Researcher: The target is the bacterial addiction module toxin RelE: MRIVETPVFSRRVAELLSDDEYRVLQLRLLHSPETGRVIVRTGGARKVRWALPRTGKSRGVRVIYYYAAADGVIYMLAAYAKTEQRDLTSSQKNALRMIIAGFVGLTGLASRLDTVSRANLHA

The starting binder is a nanobody, numbered sequentially along its chain: QLQLVESGGGLVQAGGSLRLSCTASGSYDGIGWFRQGPGKEREFVAYIFWDGDDTYYADSVKGRFTISRDNAKNTLYLQMNSLKSEDTAVYYCAATPPFTAIKLVWGKGTRVTVSS

This is the structural model for those sequences.
């Protein structure tokens, strides 16, 4: 099973979690990929909460990801502090749906392109 | 309140073995080992979750270290075999308490020194 990060996720997670905290989050998702709650109207994005154990005042972190079970891949899509954002808006959920549909389309496109490339080499 | 107490550290020759223990004073979602070598950042070693038997290891210790637990004693073990000088570190037990707001709880650490 493989974890793939978007560039914006990689930047945000480094700002929000220590390396040790992010490692344990990765292990939790590899162990139980469906641990996050599914976000309705996103095409299957999931949300998991993660505390920031700093100077005695806990701050919540939200991590948004998509588990592509057929491919054995977890896509890490977004991370943000609870104080920055509450629930996702309908516009944000639609954006997640478009991003996730892109992953499915790219996988299918890559397979079709491989087939065409082999045919062209022999033509 | 979850507390973790490590033991079993010491001095050992390269190629030797040690077993570390970590006793937990309460429930946890996951528990494992991290280490910090001289002049290095702390790094992941091994981890296990309460809801399964799957074990997770850093690549540098796979095949040499084995994590296990005794639920009756609420104790976590790290069996370290074929020790190398690069395994010299303070080894920390760390756990995530149950129920979502995941926060690592850390033990005080136990020192392992591997001599050539």
């Amino acid at each position: 099973m493989r974890i793939v990060e978007t560039p914006v996720f990689s930047r945000r997670v480094a700002e929000l979690l220590s390396d040790d905290e992010y490692r344990v989050l990765q292990l939790r998702l590899l162990h139980s990929p469906e641990t996050g709650r599914v976000i309705v109207r996103t095409g299957g994005a999931r949300k998991v909460r993660w505390a920031l154990p700093r100077t005695g005042k806990s701050r919540g972190v939200r991590v948004i990801y998509y588990y592509a079970a057929a491919d054995g891949v977890i896509y890490m899509l977004a991370a943000y502090a609870k104080t920055e954002q509450r629930d996702l808006t309908s516009s944000q959920k639609n954006a997640l749906r478009m991003i996730i549909a892109g992953f499915v389309g790219l996988t299918g496109l890559a397979s079709r392109l491989d087939t065409v490339s082999r045919a062209n080499l022999h033509a | 309140q979850l507390q973790l107490v490590e033991s079993g550290g010491g001095l050992v020759q390269a190629g030797g073995s040690l077993r570390l223990s970590c006793t937990a004073s309460g429930s946890y979602d996951g528990i494992g080992w991290f280490r910090q070598g001289p002049g290095k950042e702390r790094e992941f070693v091994a981890y296990i979750f309460w809801d399964g038997d799957d074990t997770y290891y850093a690549d540098s210790v796979k095949g040499r270290f084995t994590i296990s637990r005794d639920n009756a004693k609420n104790t976590l073990y790290l069996q370290m075999n074929s020790l190398k000088s690069e395994d010299t570190a303070v080894y920390y037990c760390a756990a995530t308490p149950p129920f979502t707001a995941i926060k690592l709880v850390w033990g005080k650490g136990t020192r392992v020194t591997v001599s050539s």

Modeller: Every structure and outcome here is a computed prediction, with no measurement behind it.

Researcher: The first round changes binder tyrosine 56 to glycine. Does that raise, lower or preserve binding?

Modeller: Tyr56 rests against target Leu27 and His31 and hydrogen bonds to the histidine. The change is predicted to lower binding sharply, leaving no reliable model of the complex. Glycine has no side chain, so it probably gives up both the packing and the bond.

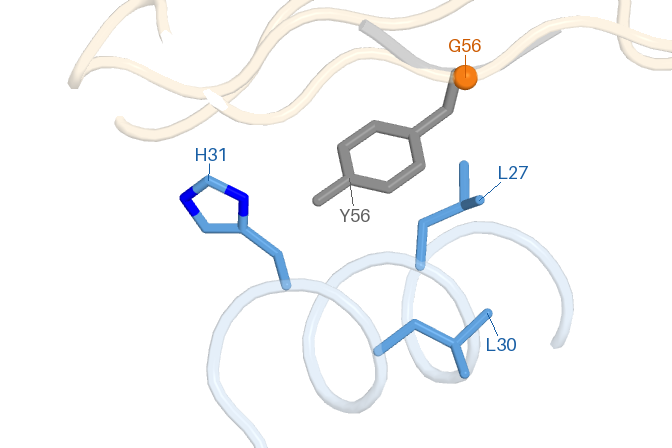
Tyrosine 56 to glycine, with the old side chain gray, the new residue orange, and target Leu27, Leu30 and His31 blue. Only one of the repeated predictions is pictured each time, with dashes for its possible hydrogen bonds; the discussion ignores those that don't recur across predictions.

Researcher: Binder Asp54 only grazes target His31. Would changing aspartate 54 to tyrosine leave binding unaffected?

Modeller: No, predicted binding drops, and the binder's placement becomes uncertain. A bulky ring may be hard to accommodate there, but such a faint original contact doesn't explain the loss.

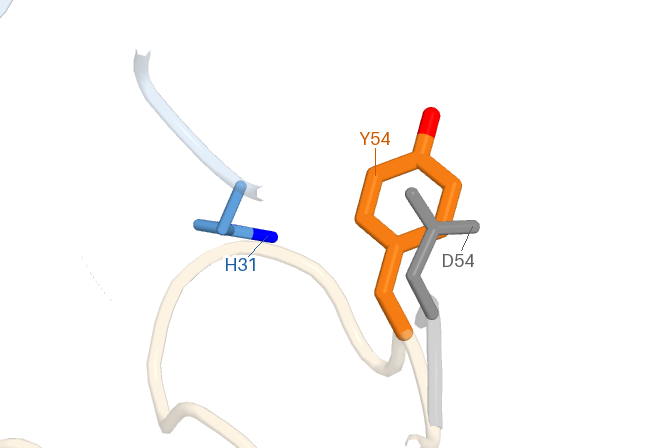
Aspartate 54 to tyrosine, shown with target His31.

Researcher: Binder Tyr47 lies against target Val24 and Leu27. Would tyrosine 47 to aspartate bind any differently from the parent sequence?

Modeller: Yes, far more weakly in the prediction, with no dependable arrangement of the two proteins. Valine and leucine offer a nonpolar surface, which likely suits a broad ring much better than a small charged group that prefers water.

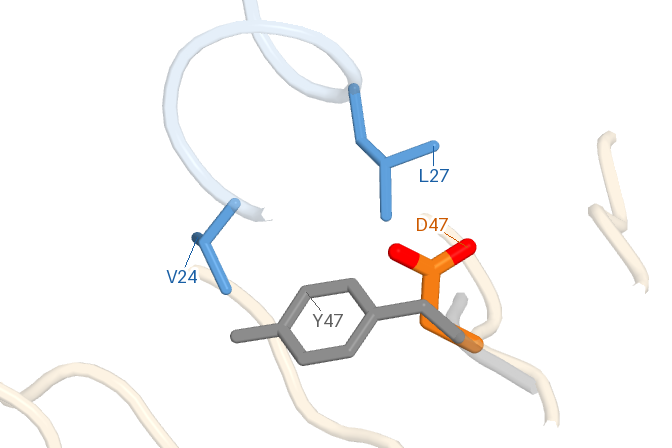
Tyrosine 47 to aspartate, shown with target Val24 and Leu27.

Researcher: Binder Ile102 touches target Trp50. Does changing isoleucine 102 to tryptophan make binding tighter?

Modeller: No, computed binding is essentially unchanged, so the parent sequence keeps isoleucine. The tryptophan still leans on target Trp50 and adds a backbone hydrogen bond to it. The position seems to have room for a large ring, though size alone brings no evident benefit.

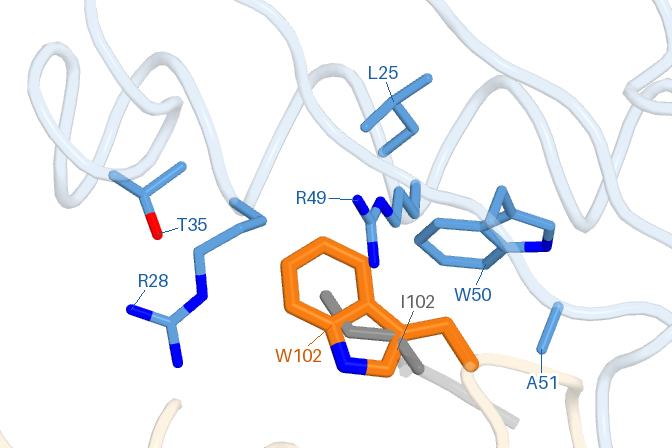
Isoleucine 102 to tryptophan, among target Leu25, Arg28, Thr35, Arg49, Trp50 and Ala51.

Researcher: Binder Leu104 sits against target Asp20 and Val24. Is leucine 104 to histidine harmful or helpful?

Modeller: Very harmful, according to the prediction, and the new contacts can't be trusted. A flat, polar ring probably fits against the target's valine less well than leucine's branched hydrocarbon does.

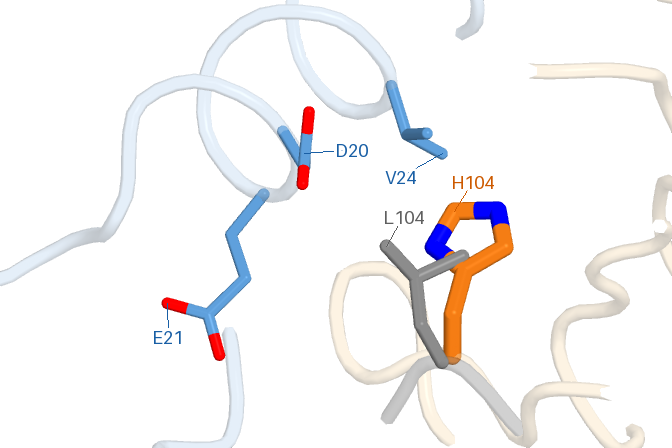
Leucine 104 to histidine, shown with target Asp20, Glu21 and Val24.

Researcher: This round combines phenylalanine 49 to histidine, aspartate 54 to leucine and alanine 101 to threonine in the binder. Does binding rise, fall or hold?

Modeller: Phe49 covers target Leu27, Arg28 and His31, while Asp54 and Ala101 just brush target His31 and Ala51, respectively. Modelled binding falls steeply, and no clear binding position emerges. Losing the well-packed phenylalanine is a plausible cause, but the three effects can't be separated.

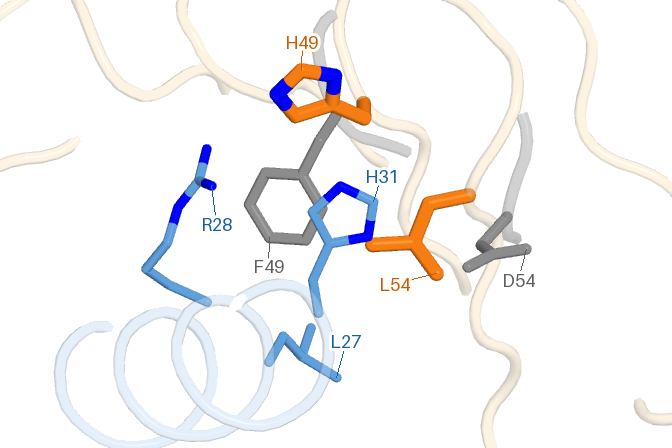
Phenylalanine 49 to histidine and aspartate 54 to leucine, with target Leu27, Arg28 and His31.

Researcher: Binder Asp29 forms a salt bridge with target Arg28. Is binding unaffected by changing aspartate 29 to threonine?

Modeller: No, it is expected to drop a long way, and the structure of the complex is left in doubt. Threonine can hydrogen bond but is neutral, which suggests that the negative charge facing the arginine matters here.

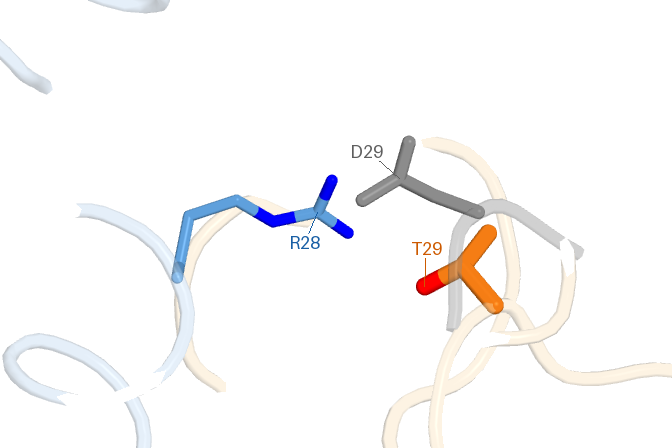
Aspartate 29 to threonine, shown with target Arg28.

Researcher: Back to the binder ring that lies over target Leu27, Arg28 and His31. Would phenylalanine 49 to leucine, on its own, make any difference?

Modeller: Yes, predicted binding is much weaker, without a trustworthy fit to inspect. Leucine is also hydrophobic, so the site probably depends on phenylalanine's reach and flat shape as well.

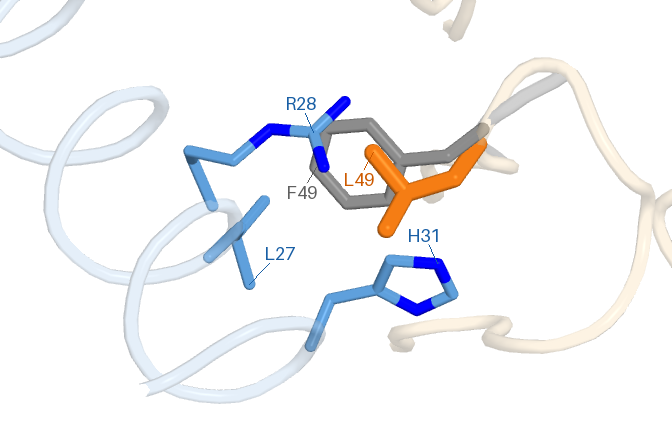
Phenylalanine 49 to leucine, shown with target Leu27, Arg28 and His31.

Researcher: Does the binder hold on more tightly with tyrosine 56 to histidine?

Modeller: That replaces the ring on target Leu27 and His31, with its hydrogen bond to the latter. Computed binding is far weaker, and the binder can't be placed with confidence. Histidine is aromatic and can hydrogen bond, but it is shorter. Taken with glycine, this suggests that tyrosine's full length is needed.

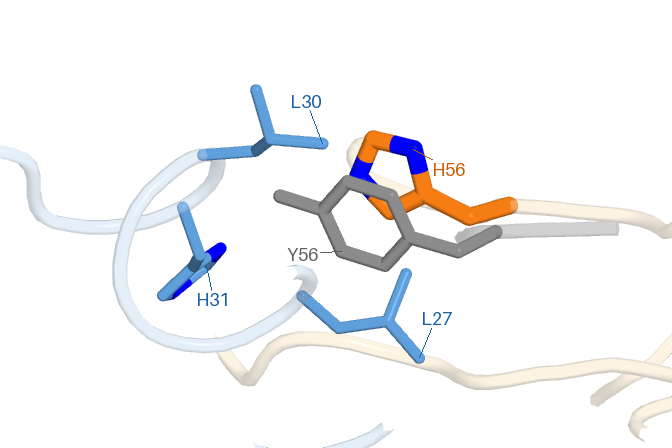
Tyrosine 56 to histidine, shown with target Leu27, Leu30 and His31.

Researcher: Is it harmful or helpful to change binder tyrosine 47 to proline, aspartate 54 to serine and leucine 104 to valine together?

Modeller: Tyr47 meets target Val24 and Leu27, Asp54 skims target His31, and Leu104 meets target Asp20 and Val24. The set is predicted to be very harmful and yields no convincing complex. Proline and valine both shrink the packing surface, and proline may distort the backbone, though no single change can be blamed.

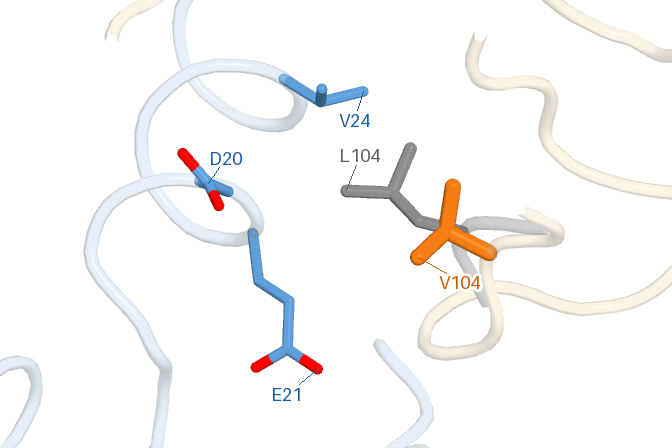
Leucine 104 to valine, shown with target Asp20, Glu21 and Val24.

Researcher: Take binder isoleucine 31 to methionine, phenylalanine 49 to tyrosine and alanine 101 to serine. Do they raise, lower or preserve binding?

Modeller: Ile31 has no consistent contact with the target, Phe49 spans target Leu27, Arg28 and His31, and Ala101 hardly reaches target Ala51. The changes lower predicted binding greatly, leaving the geometry unresolved. The added hydroxyl at 49 might crowd a snug site, but either companion change could also be responsible.

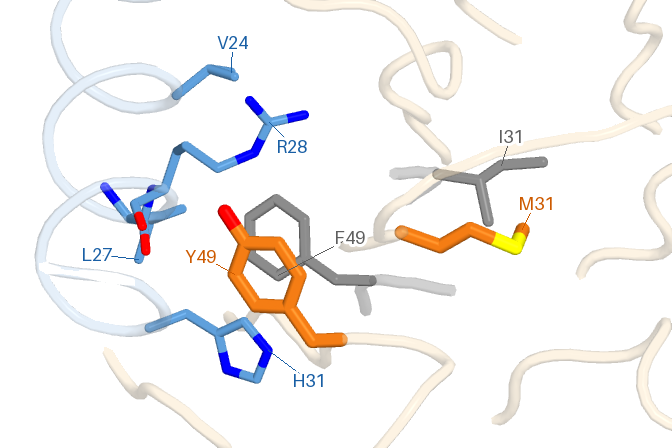
Phenylalanine 49 to tyrosine and isoleucine 31 to methionine, with target Val24, Leu27, Arg28 and His31.

Researcher: Would binder tyrosine 47 to leucine, glycine 52 to threonine and lysine 103 to isoleucine leave binding as it is?

Modeller: Tyr47 covers target Val24 and Leu27, Gly52 lightly touches target His31, and Lys103 has no lasting partner on the target. Modelled binding drops heavily, with no credible new contacts to read. Every variant lacking Tyr47 fares badly, which hints that its ring matters, but this round doesn't isolate it. The parent sequence is still the starting one.

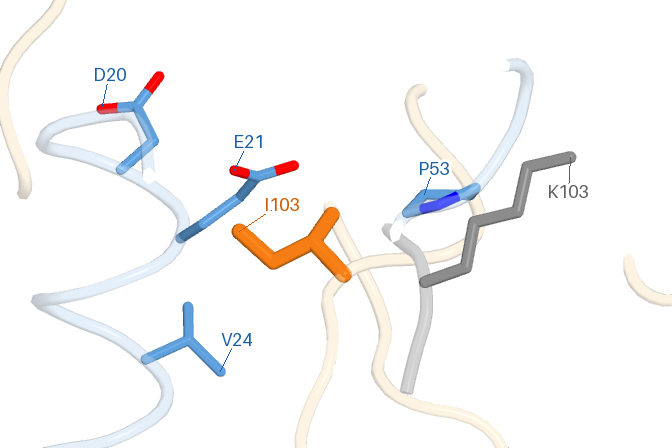
Lysine 103 to isoleucine, shown with target Asp20, Glu21, Val24 and Pro53.

Researcher: Binder Thr100 makes no regular contact with the target. Would threonine 100 to proline bind any differently?

Modeller: Yes, more strongly in the prediction, and this becomes the parent sequence. Pro100 forms a hydrogen bond with target Ala51, backbone to backbone. Binder Thr96 now reaches target Val24, and binder Phe99 reaches target Thr35 and Val48, although binder Asp51 loses its salt bridge to target Arg28. Proline restricts the backbone, so it may hold the loop in a shape that pairs with the target's strand.

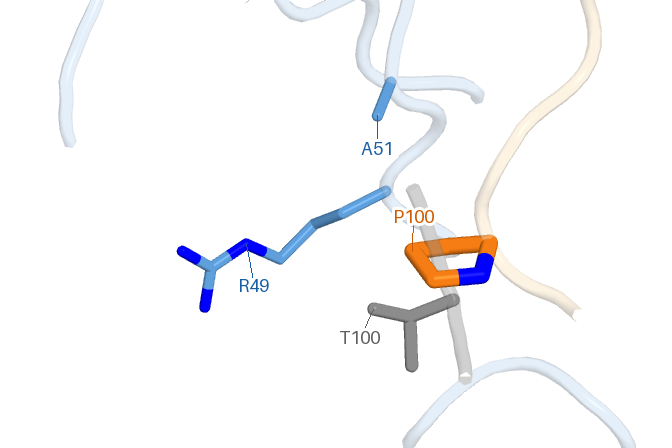
Threonine 100 to proline, shown with target Arg49 and Ala51.

Researcher: On that parent sequence, change tryptophan 50 to serine, phenylalanine 99 to glycine and lysine 103 to serine. Does this variant bind more tightly?

Modeller: The binder's Trp50 has no persistent target contact, its Phe99 lies on target Thr35, Val48 and Trp50, and its Lys103 grazes target Glu21, Ala51, Leu52 and Pro53. The variant is predicted to bind more tightly, so all three changes carry forward.

Ser103 settles against target Ala51, while Ser50 and Gly99 make no stable contact. The binder shifts, gaining packing from its Phe34 to target Val24 and from its Arg42 to target Asp20, plus a hydrogen bond from its Asp54 to target His31. Its Tyr56 lets go of that histidine, and its Thr96 leaves target Val24. Shedding bulk may allow better seating, but the credit belongs to the set.

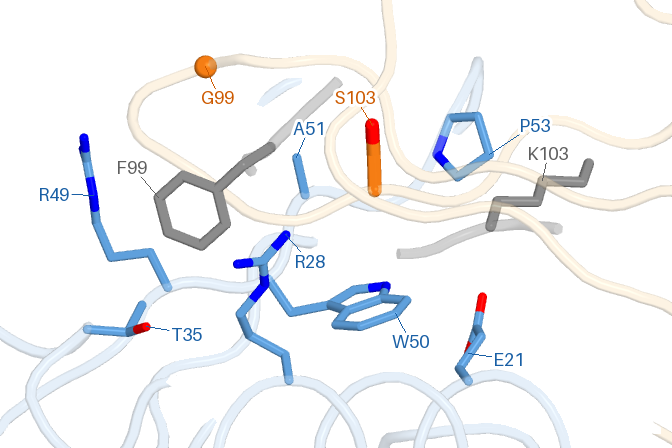
Phenylalanine 99 to glycine and lysine 103 to serine, with target Glu21, Arg28, Thr35, Arg49, Trp50, Ala51 and Pro53.

Researcher: Binder Ile102 now touches target Arg28, Val48 and Trp50, and its backbone hydrogen bonds to those of target Arg49 and Ala51. Is isoleucine 102 to tyrosine harmful or helpful?

Modeller: Helpful, by the prediction, and it joins the parent sequence. Tyr102 keeps the backbone bonds and lies against target Arg28, Thr35 and Trp50. Binder Asp51 regains its salt bridge, and binder Tyr56 again packs against and hydrogen bonds to target His31. Binder Asp54 gives up that histidine, and binder Arg42 loses its packing with target Asp20.

The ring may bridge the target's helix and strand more effectively. Tryptophan makes little difference here, but in an earlier parent sequence, so the two rings aren't directly compared.

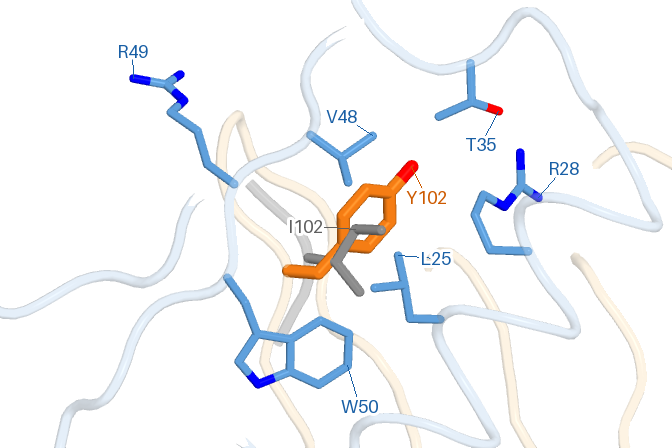
Isoleucine 102 to tyrosine, among target Leu25, Arg28, Thr35, Val48, Arg49 and Trp50.

Researcher: Binder Phe49 still rests on target Leu27, Arg28 and His31. Does phenylalanine 49 to arginine raise, lower or preserve binding?

Modeller: It lowers computed binding severely, and no secure placement remains. Like leucine, arginine lacks the phenyl ring that this site appears to need, and it would also bring a positive charge close to target Arg28.

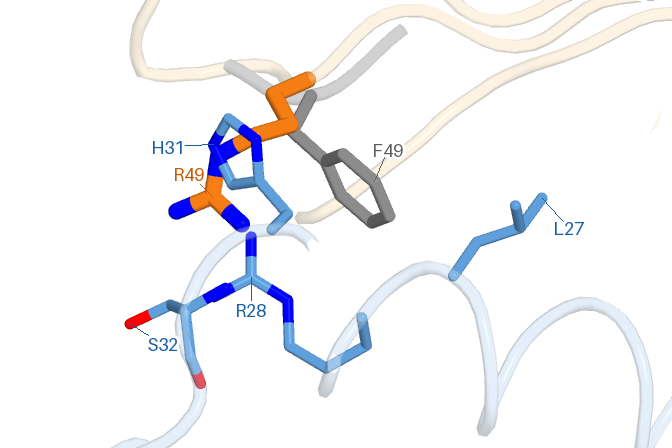
Phenylalanine 49 to arginine, shown with target Leu27, Arg28, His31 and Ser32.

Researcher: Binder Leu104 contacts target Asp20, Glu21 and Val24. Is it true that leucine 104 to arginine would leave binding unaffected?

Modeller: No, a large drop is predicted, with the complex too uncertain to describe. The nearby acids might seem to invite a positive charge, but both arginine and histidine suggest that compact nonpolar packing counts for more here.

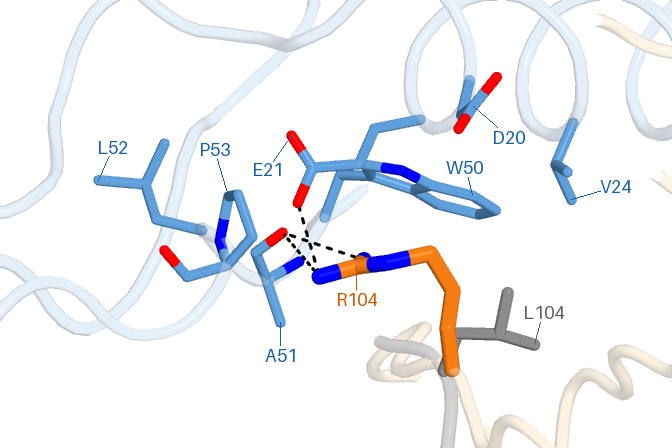
Leucine 104 to arginine, among target Asp20, Glu21, Val24, Trp50, Ala51, Leu52 and Pro53.

Researcher: Which design ranks highest overall?

Modeller: The one combining tryptophan 50 to serine, phenylalanine 99 to glycine, threonine 100 to proline, isoleucine 102 to tyrosine and lysine 103 to serine. Its predicted binding is far better than the starting design's, and its interface is modelled with confidence.

Its sequence is: QLQLVESGGGLVQAGGSLRLSCTASGSYDGIGWFRQGPGKEREFVAYIFSDGDDTYYADSVKGRFTISRDNAKNTLYLQMNSLKSEDTAVYYCAATPPGPAYSLVWGKGTRVTVSS

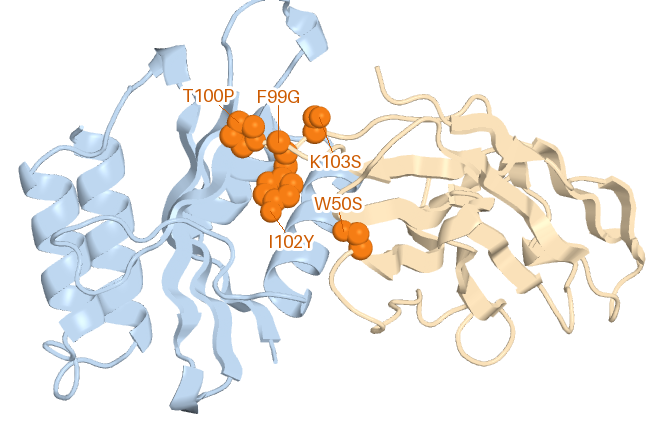
The whole final complex, with the target pale blue, the binder pale orange and the side chains that differ from the start as orange spheres.

Researcher: What does this target want from a binder?

Modeller: The predictions favor aromatic rings over the target's helical face at Val24, Leu27, Arg28 and His31, supplied by binder Tyr47, Phe49 and Tyr56. They favor a negative charge at binder 29, facing target Arg28, and leucine at binder 104, against target Asp20, Glu21 and Val24. Binder Arg42 and Asp51 add salt bridges, and binder Phe34, Phe44 and Trp106 add packing, though no round changes those five.

Along the target's strand from Arg49 to Ala51, they favor a binder loop that pairs backbone to backbone, with proline at 100 and tyrosine at 102. Small residues at binder 50, 99 and 103 are favored as a group. In the binder, they argue against replacing the rings at 47, 49 and 56, neutralizing 29, putting tyrosine at 54, or placing a polar or charged side chain at 104.